Q: A tryptophan sits on a loop at the edge of an otherwise mostly helical binding site. What protein is this, and what is the binder?

A: The target is a PH domain-containing protein from Myxococcota, possibly just one domain of it, and its partner is a 70-residue minibinder. Every structure and binding effect here is computed rather than measured.

Q: Then here are the sequences.

Target: MEILMSRTKKTAVLVAERGGEWSEWVEPLRDDVDDIAIVLQRQGESPSELATRVRERVAELQLEGELVAAALVGGDRWDPDTLSARSLMIRAIVSQMVPTGQGRLFLDGGGRAGRGRHAMQALAAVVEDQVGGGIAVLTQSPAVAPMAPARAA

Starting binder: MDKGNFTLDVIAIALGHLNYPETKKQGLEELSEILYKELEVRFPESLEKVKDKKEILEAISKAIEKVRKL

Predicted structure:
Amino acid sequence: MEILMSRTKKTAVLVAERGGEWSEWVEPLRDDVDDIAIVLQRQGESPSELATRVRERVAELQLEGELVAAALVGGDRWDPDTLSARSLMIRAIVSQMVPTGQGRLFLDGGGRAGRGRHAMQALAAVVEDQVGGGIAVLTQSPAVAPMAPARAA
Amino acid sequence: MDKGNFTLDVIAIALGHLNYPETKKQGLEELSEILYKELEVRFPESLEKVKDKKEILEAISKAIEKVRKL
Repeated sequence: MEILMSRTKKTAVLVAERGGEWSEWVEPLRDDVDDIAIVLQRQGESPSELATRVRERVAELQLEGELVAAALVGGDRWDPDTLSARSLMIRAIVSQMVPTGQGRLFLDGGGRAGRGRHAMQALAAVVEDQVGGGIAVLTQSPAVAPMAPARAA
Repeated sequence: MDKGNFTLDVIAIALGHLNYPETKKQGLEELSEILYKELEVRFPESLEKVKDKKEILEAISKAIEKVRKL
């Protein structure tokens, strides 16, 4: 009998707002986990409705195992409703990661929009201050390798 | 303390409202009052955890300054 009788199933969640380029995140997140949940904003779904679905899905994942990785991929909007919903979604994800003290949270501001990147970077800085050193908060796109590989090519 | 969630909420409000261009130039005190009202609408629970409106307005002013540096 394994010492991990409770089956420390490792899960990840991938959340994407409408317009976010989420598909590139699937394989990087899947590599380190047993299961990945994907929550995509639907056409016509409000930011608050998406946040509700994210909160519910993350709660379900907590019952199945340990949330060790998450990505929130921003779309092309930064209106007050969208940014407020991001706060709610980040809070839901982080509340499930903090008890474990370990994990990776990726906050992807979306494609080439500089303003979207800056907004997500600002949120990431606040979250990083809150979660302590065991949870890494990252703003890089999965298509951009950590600094060294791009230079080697 | 629960001020961590409050800080996240305030930054999100500031980011959403400090889009180009005109709000970026508004006076700090006036904009802080506007964002206070937005915080009441969007995150009333966060306001209930912070006792003092003056303290809340100071936090909002700091968030505005941070977002403006972006």

The first trial is D9L+G16V+N19Q. What do these binder residues touch, and what happens?

A: All lie in helix 1. D9 hydrogen-bonds to target S87 and forms a salt bridge with R91, G16 grazes W78, D79, P80 and L83, and N19 packs against and hydrogen-bonds to W78, that tryptophan. The mutations are expected to reduce affinity sharply. No reliable pose emerges, perhaps partly because leucine cannot replace the aspartate's polar bonds.

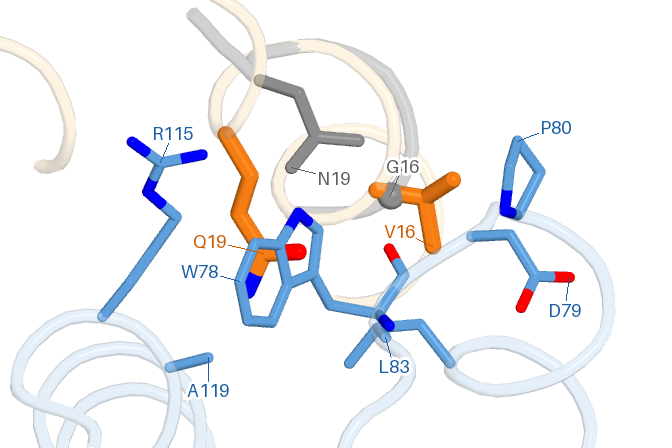
N19Q and G16V laid onto the earlier pose, with old side chains gray, new ones orange and target residues, including W78, P80 and L83, blue. Here and below, any dashes link polar atoms that lie close in one sampled model; a bond that most other predictions lack is treated as absent in the text.

Q: What about I11V+G16A+H17I, also in helix 1?

A: I11 rests on target A122 and V126, G16 skims the target's 78–83 stretch, and H17 leans on its P80. Predicted affinity rises, making this the best design so far. V11 keeps both partners, A16 packs against P80 and L83, I17 has no lasting contact, and binder N19 gains a hydrogen bond to target R115. Alanine's methyl may fill a small gap and steady the helix, though the credit cannot be divided.

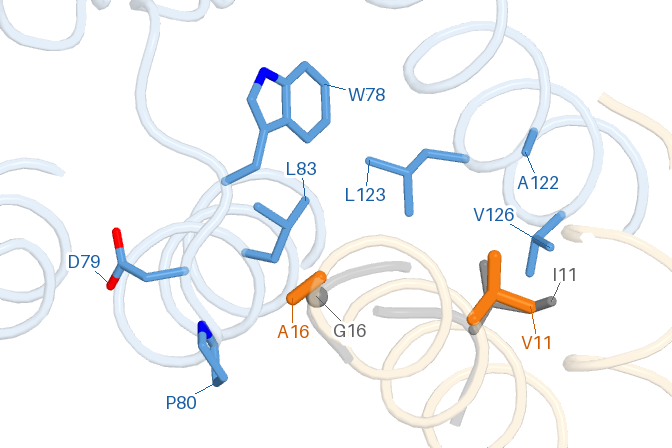
G16A and I11V near target P80, L83, A122 and V126.

Q: With those carried forward, how does A12L+F43L+S46T do?

A: A12 in helix 1 sits against target L83, the loop residue F43 covers S84 and L88, and S46 in helix 4 just reaches R91. The variant scores far below the best design so far. Its placement is uncertain; leucine may crowd position 12 or poorly replace the flat ring at 43.

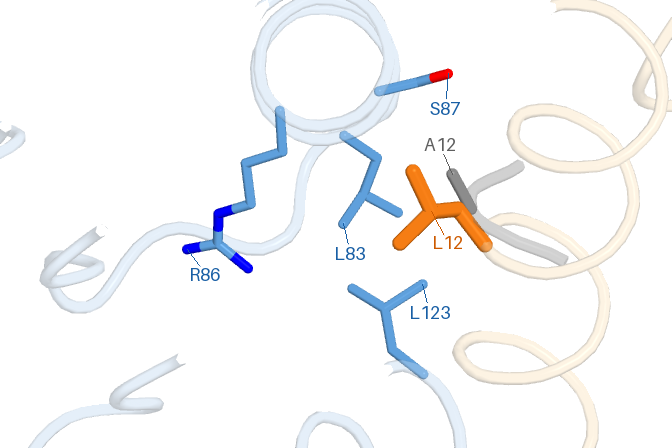
A12L beside target L83, S87 and L123.

Q: And T7V+V11I+F43W?

A: T7 in helix 1 touches target V126, V11 touches A122 and V126, and F43 lies on S84 and L88. This set is predicted to be severely damaging. No dependable pose is found. The starting design accommodates I11, so the bulkier ring or the lost threonine hydroxyl is more suspect.

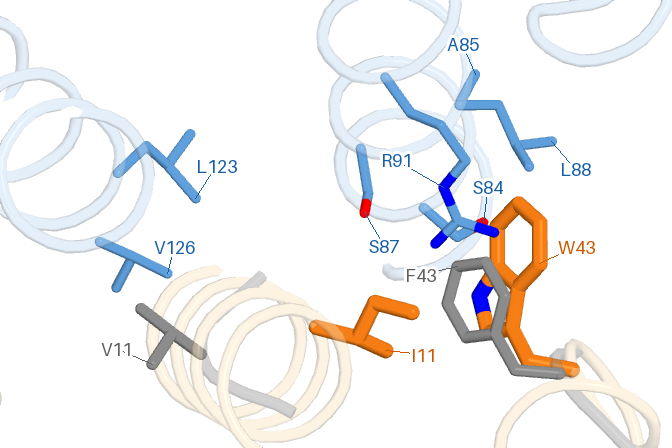
F43W and V11I laid onto the earlier pose, near target S84, L88 and V126.

Q: What comes of T7N+L8Y+F43H?

A: T7 meets target V126, F43 meets S84 and L88, and L8 in helix 1 nestles among S87, I90, L123 and V126. Predicted affinity falls steeply. The model cannot settle on a complex, plausibly because all three mutations bring more polar groups to largely nonpolar contacts.

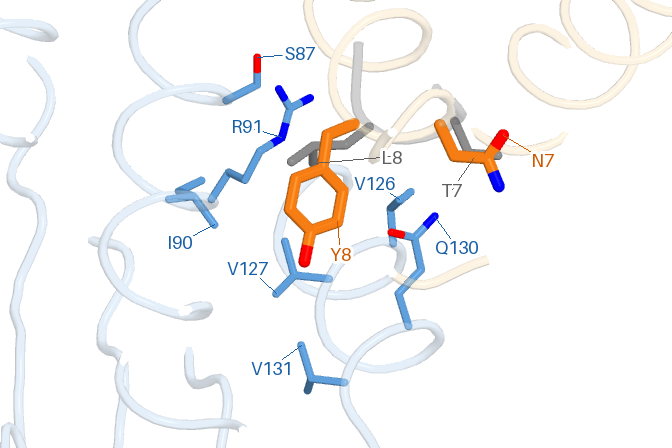
L8Y and T7N near target S87, I90 and V126.

Q: How about F6L+Q26K+R68K?

A: These sit in helix 1, a loop and helix 5, and none steadily touches the target. The variant outperforms in silico and becomes the best design so far. The new residues also stay off the target, but binder K24 is no longer close to target R115. Easing that like-charge repulsion may help, indirectly.

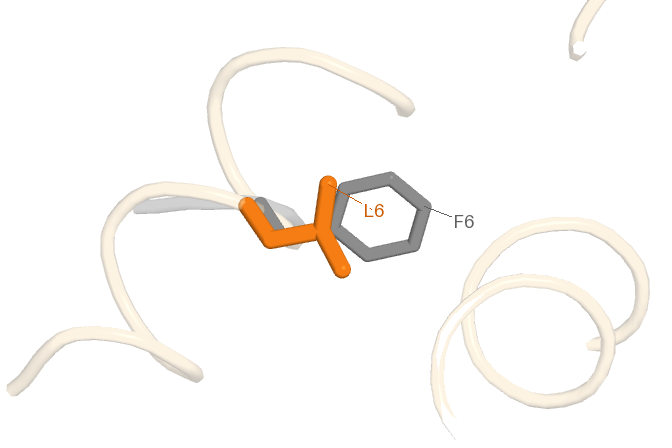
F6L, with no target residue close enough to draw.

Q: Building on that design, what does N5H+F43Y do?

A: N5 in helix 1 packs against target R91, and F43 here against S84, S87 and L88. The pair is expected to reduce affinity. H5 keeps R91, while Y43 keeps S84 and L88 and hydrogen-bonds to S87 and the S84 backbone. Those bonds may not repay the cost of stripping water from a hydroxyl, or histidine may be responsible.

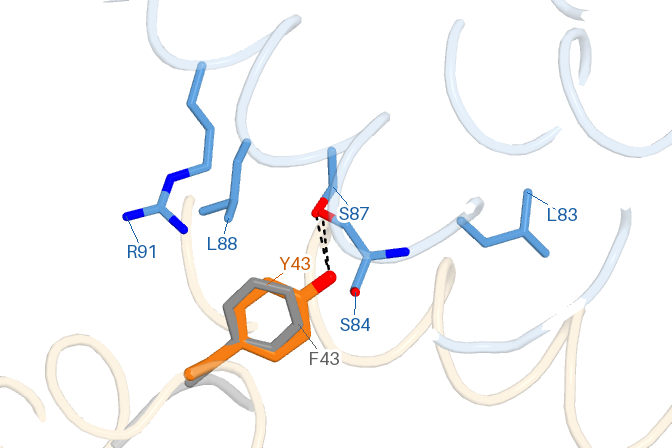
F43Y beside target S84, S87 and L88.

Q: What happens with A16H+S46D?

A: A16 fits against target P80 and L83, while S46 only brushes R91. The result scores far below the best design so far. D46 gains a salt bridge to R91, but H16 loses L83, and binder R42 stops packing on target D81. Histidine may be too large to let this end sit closely.

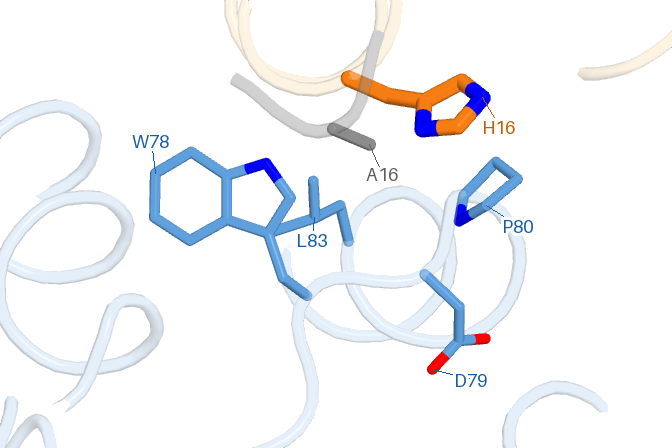
A16H near target W78, P80 and L83.

Q: And A16Y+R42I?

A: A16 contacts target P80 and L83; R42 in helix 3 packs on P80 and D81 and forms a salt bridge with D81. The change is predicted to be highly damaging. No credible pose remains. Isoleucine cannot pair with the aspartate, and tyrosine probably overfills alanine's space.

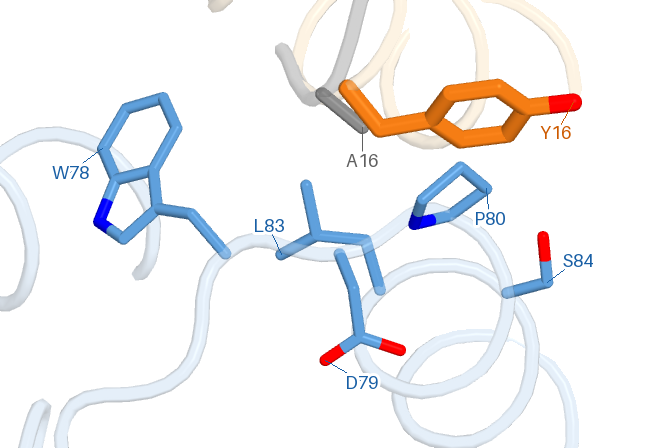
A16Y near target P80, L83 and S84.

Q: How does V11F+Y20W fare?

A: In this design V11 touches target V126, and the loop residue Y20 has no stable partner. The pair underperforms in silico. F11 reaches A122, L123 and V126, and W20 stays clear, but binder T7 loses V126. The ring may gain its contacts at a neighbour's expense.

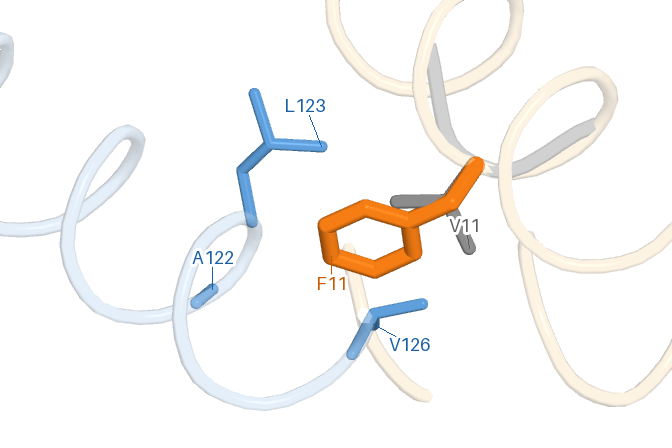
V11F against target A122, L123 and V126.

Q: What of T7Y+A12V+A16V?

A: T7 rests on target V126, A12 on L83, and A16 on P80 and L83. Predicted affinity falls a long way. The binding arrangement is unresolved. Each side chain grows, and branched valines may keep helix 1 from lying snugly over L83.

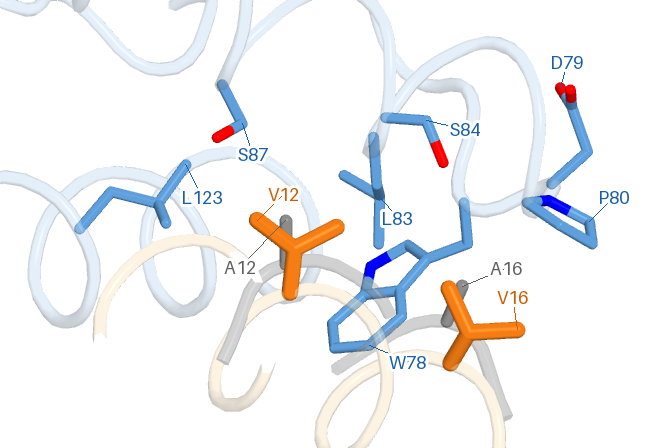
A16V and A12V around target P80 and L83.

Q: And L35I+A59I?

A: L35 in helix 3 and A59 in helix 5 make no persistent target contact. The pair is predicted to be advantageous and is kept in the best design so far. Neither isoleucine engages the target, though binder V11 regains target A122. Altered packing within the binder could be the cause, but the contacts explain little.

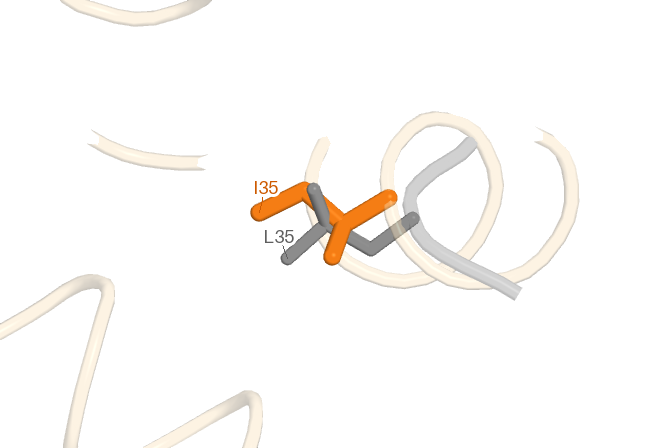
L35I, with no target residue near enough to show.

Q: From there, what does G4L+D9K+A16Y give?

A: G4 in helix 1 hydrogen-bonds through its backbone to target Q130, D9 bonds to S87 and R91, and A16 meets P80 and L83. The trio is expected to reduce affinity greatly. No trustworthy pose appears. Lysine would put a positive charge beside R91, and the other two add bulk where the binder approaches closely.

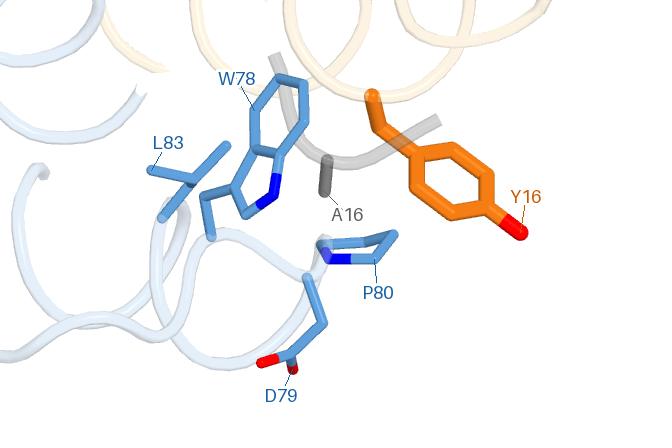
A16Y beside target W78, D79, P80 and L83.

Q: What about N5F+L8V+A16F?

A: N5 packs on target R91 and shares a backbone hydrogen bond with it, L8 contacts S87, I90, L123 and V126, and A16 contacts P80 and L83. The variant underperforms badly in silico. F5 packs on R91 and V94 without that bond, F16 keeps both partners, and V8 reaches only S87 and V127. Other contacts shift too, with binder R42 no longer packing on target D81. Valine seems too short for leucine's hydrophobic patch, though the rings may also contribute.

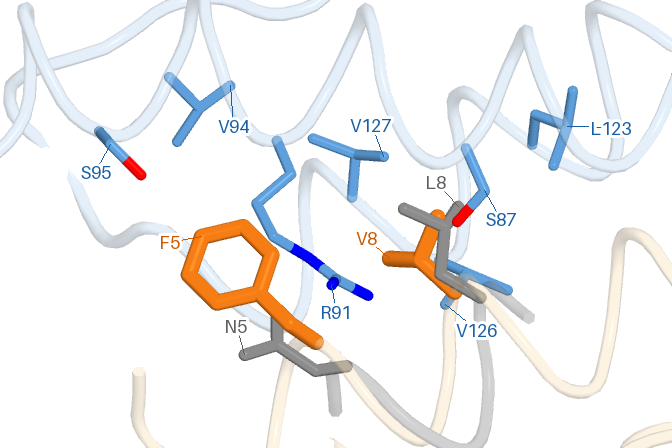
L8V and N5F near target S87, R91, V94 and V127.

Q: How does T7A+L15M compare?

A: T7 lies on target V126, and L15 in helix 1 on W78, A119 and L123. It scores well below the best design so far, a large drop. A7 hardly reaches V126, while M15 keeps leucine's partners and adds L83. Weaker packing at 7 or methionine's flexibility may matter, but the contacts alone do not explain so large a loss.

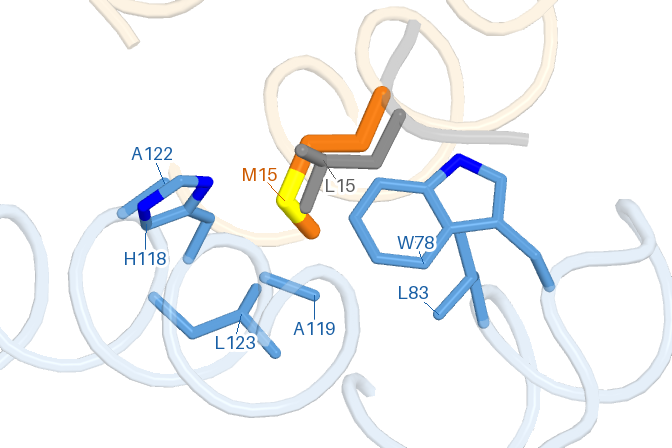
L15M among target W78, L83, A119 and L123.

Q: And L8F+A12I?

A: L8 sits among target S87, I90, L123 and V126, with A12 on L83. Predicted affinity falls heavily. The binder has no convincing placement, suggesting that this face of the helix lacks room for both larger side chains.

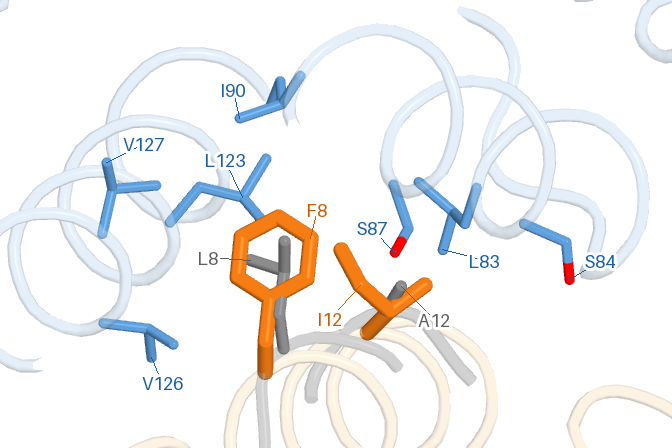
L8F and A12I near target L83, I90 and V126.

Q: Which design is best overall?

A: The one carrying F6L+I11V+G16A+H17I+Q26K+L35I+A59I+R68K. It scores far above the start, with a confidently predicted interface.

Final binder: MDKGNLTLDVVAIALAILNYPETKKKGLEELSEIIYKELEVRFPESLEKVKDKKEILEIISKAIEKVKKL

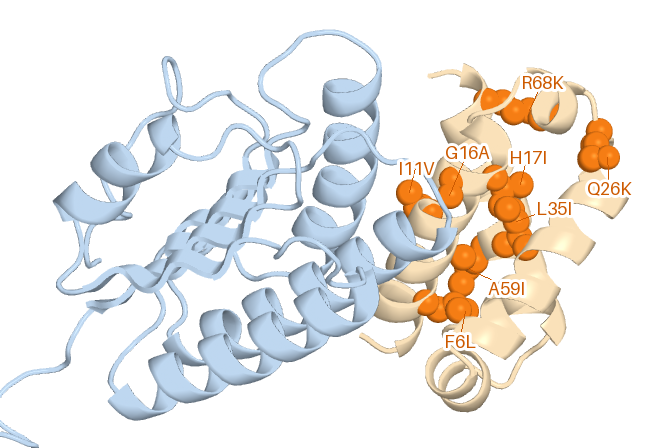
The whole final complex, with the target pale blue, the binder pale orange and side chains that differ from the start as orange spheres.

Q: What does this target want from a binder?

A: The predictions favor a closely seated helix with modest nonpolar side chains: L8 on target I90, L123 and V126, V11 on A122 and V126, and L15 on W78, A119 and L123. Alanines at binder positions 12 and 16 suit the tight approach to target L83 and P80. Binder T7 covers target V126, and F43 covers S84 and L88.

Polar contacts frame this core: binder D9 with target S87 and R91, R42 with D81, N19 with R115, and backbone bonds from G4 to Q130 and between N5 and R91.

Because mutations come in groups, individual preferences remain inferences. Still, the predictions argue against anything larger than alanine at 12 or 16, aromatic rings at 8 or 11, shortening L8, replacing T7 or F43, or giving up either salt bridge. They favor close fit over extra contacts, and leave room for gains at positions away from the interface.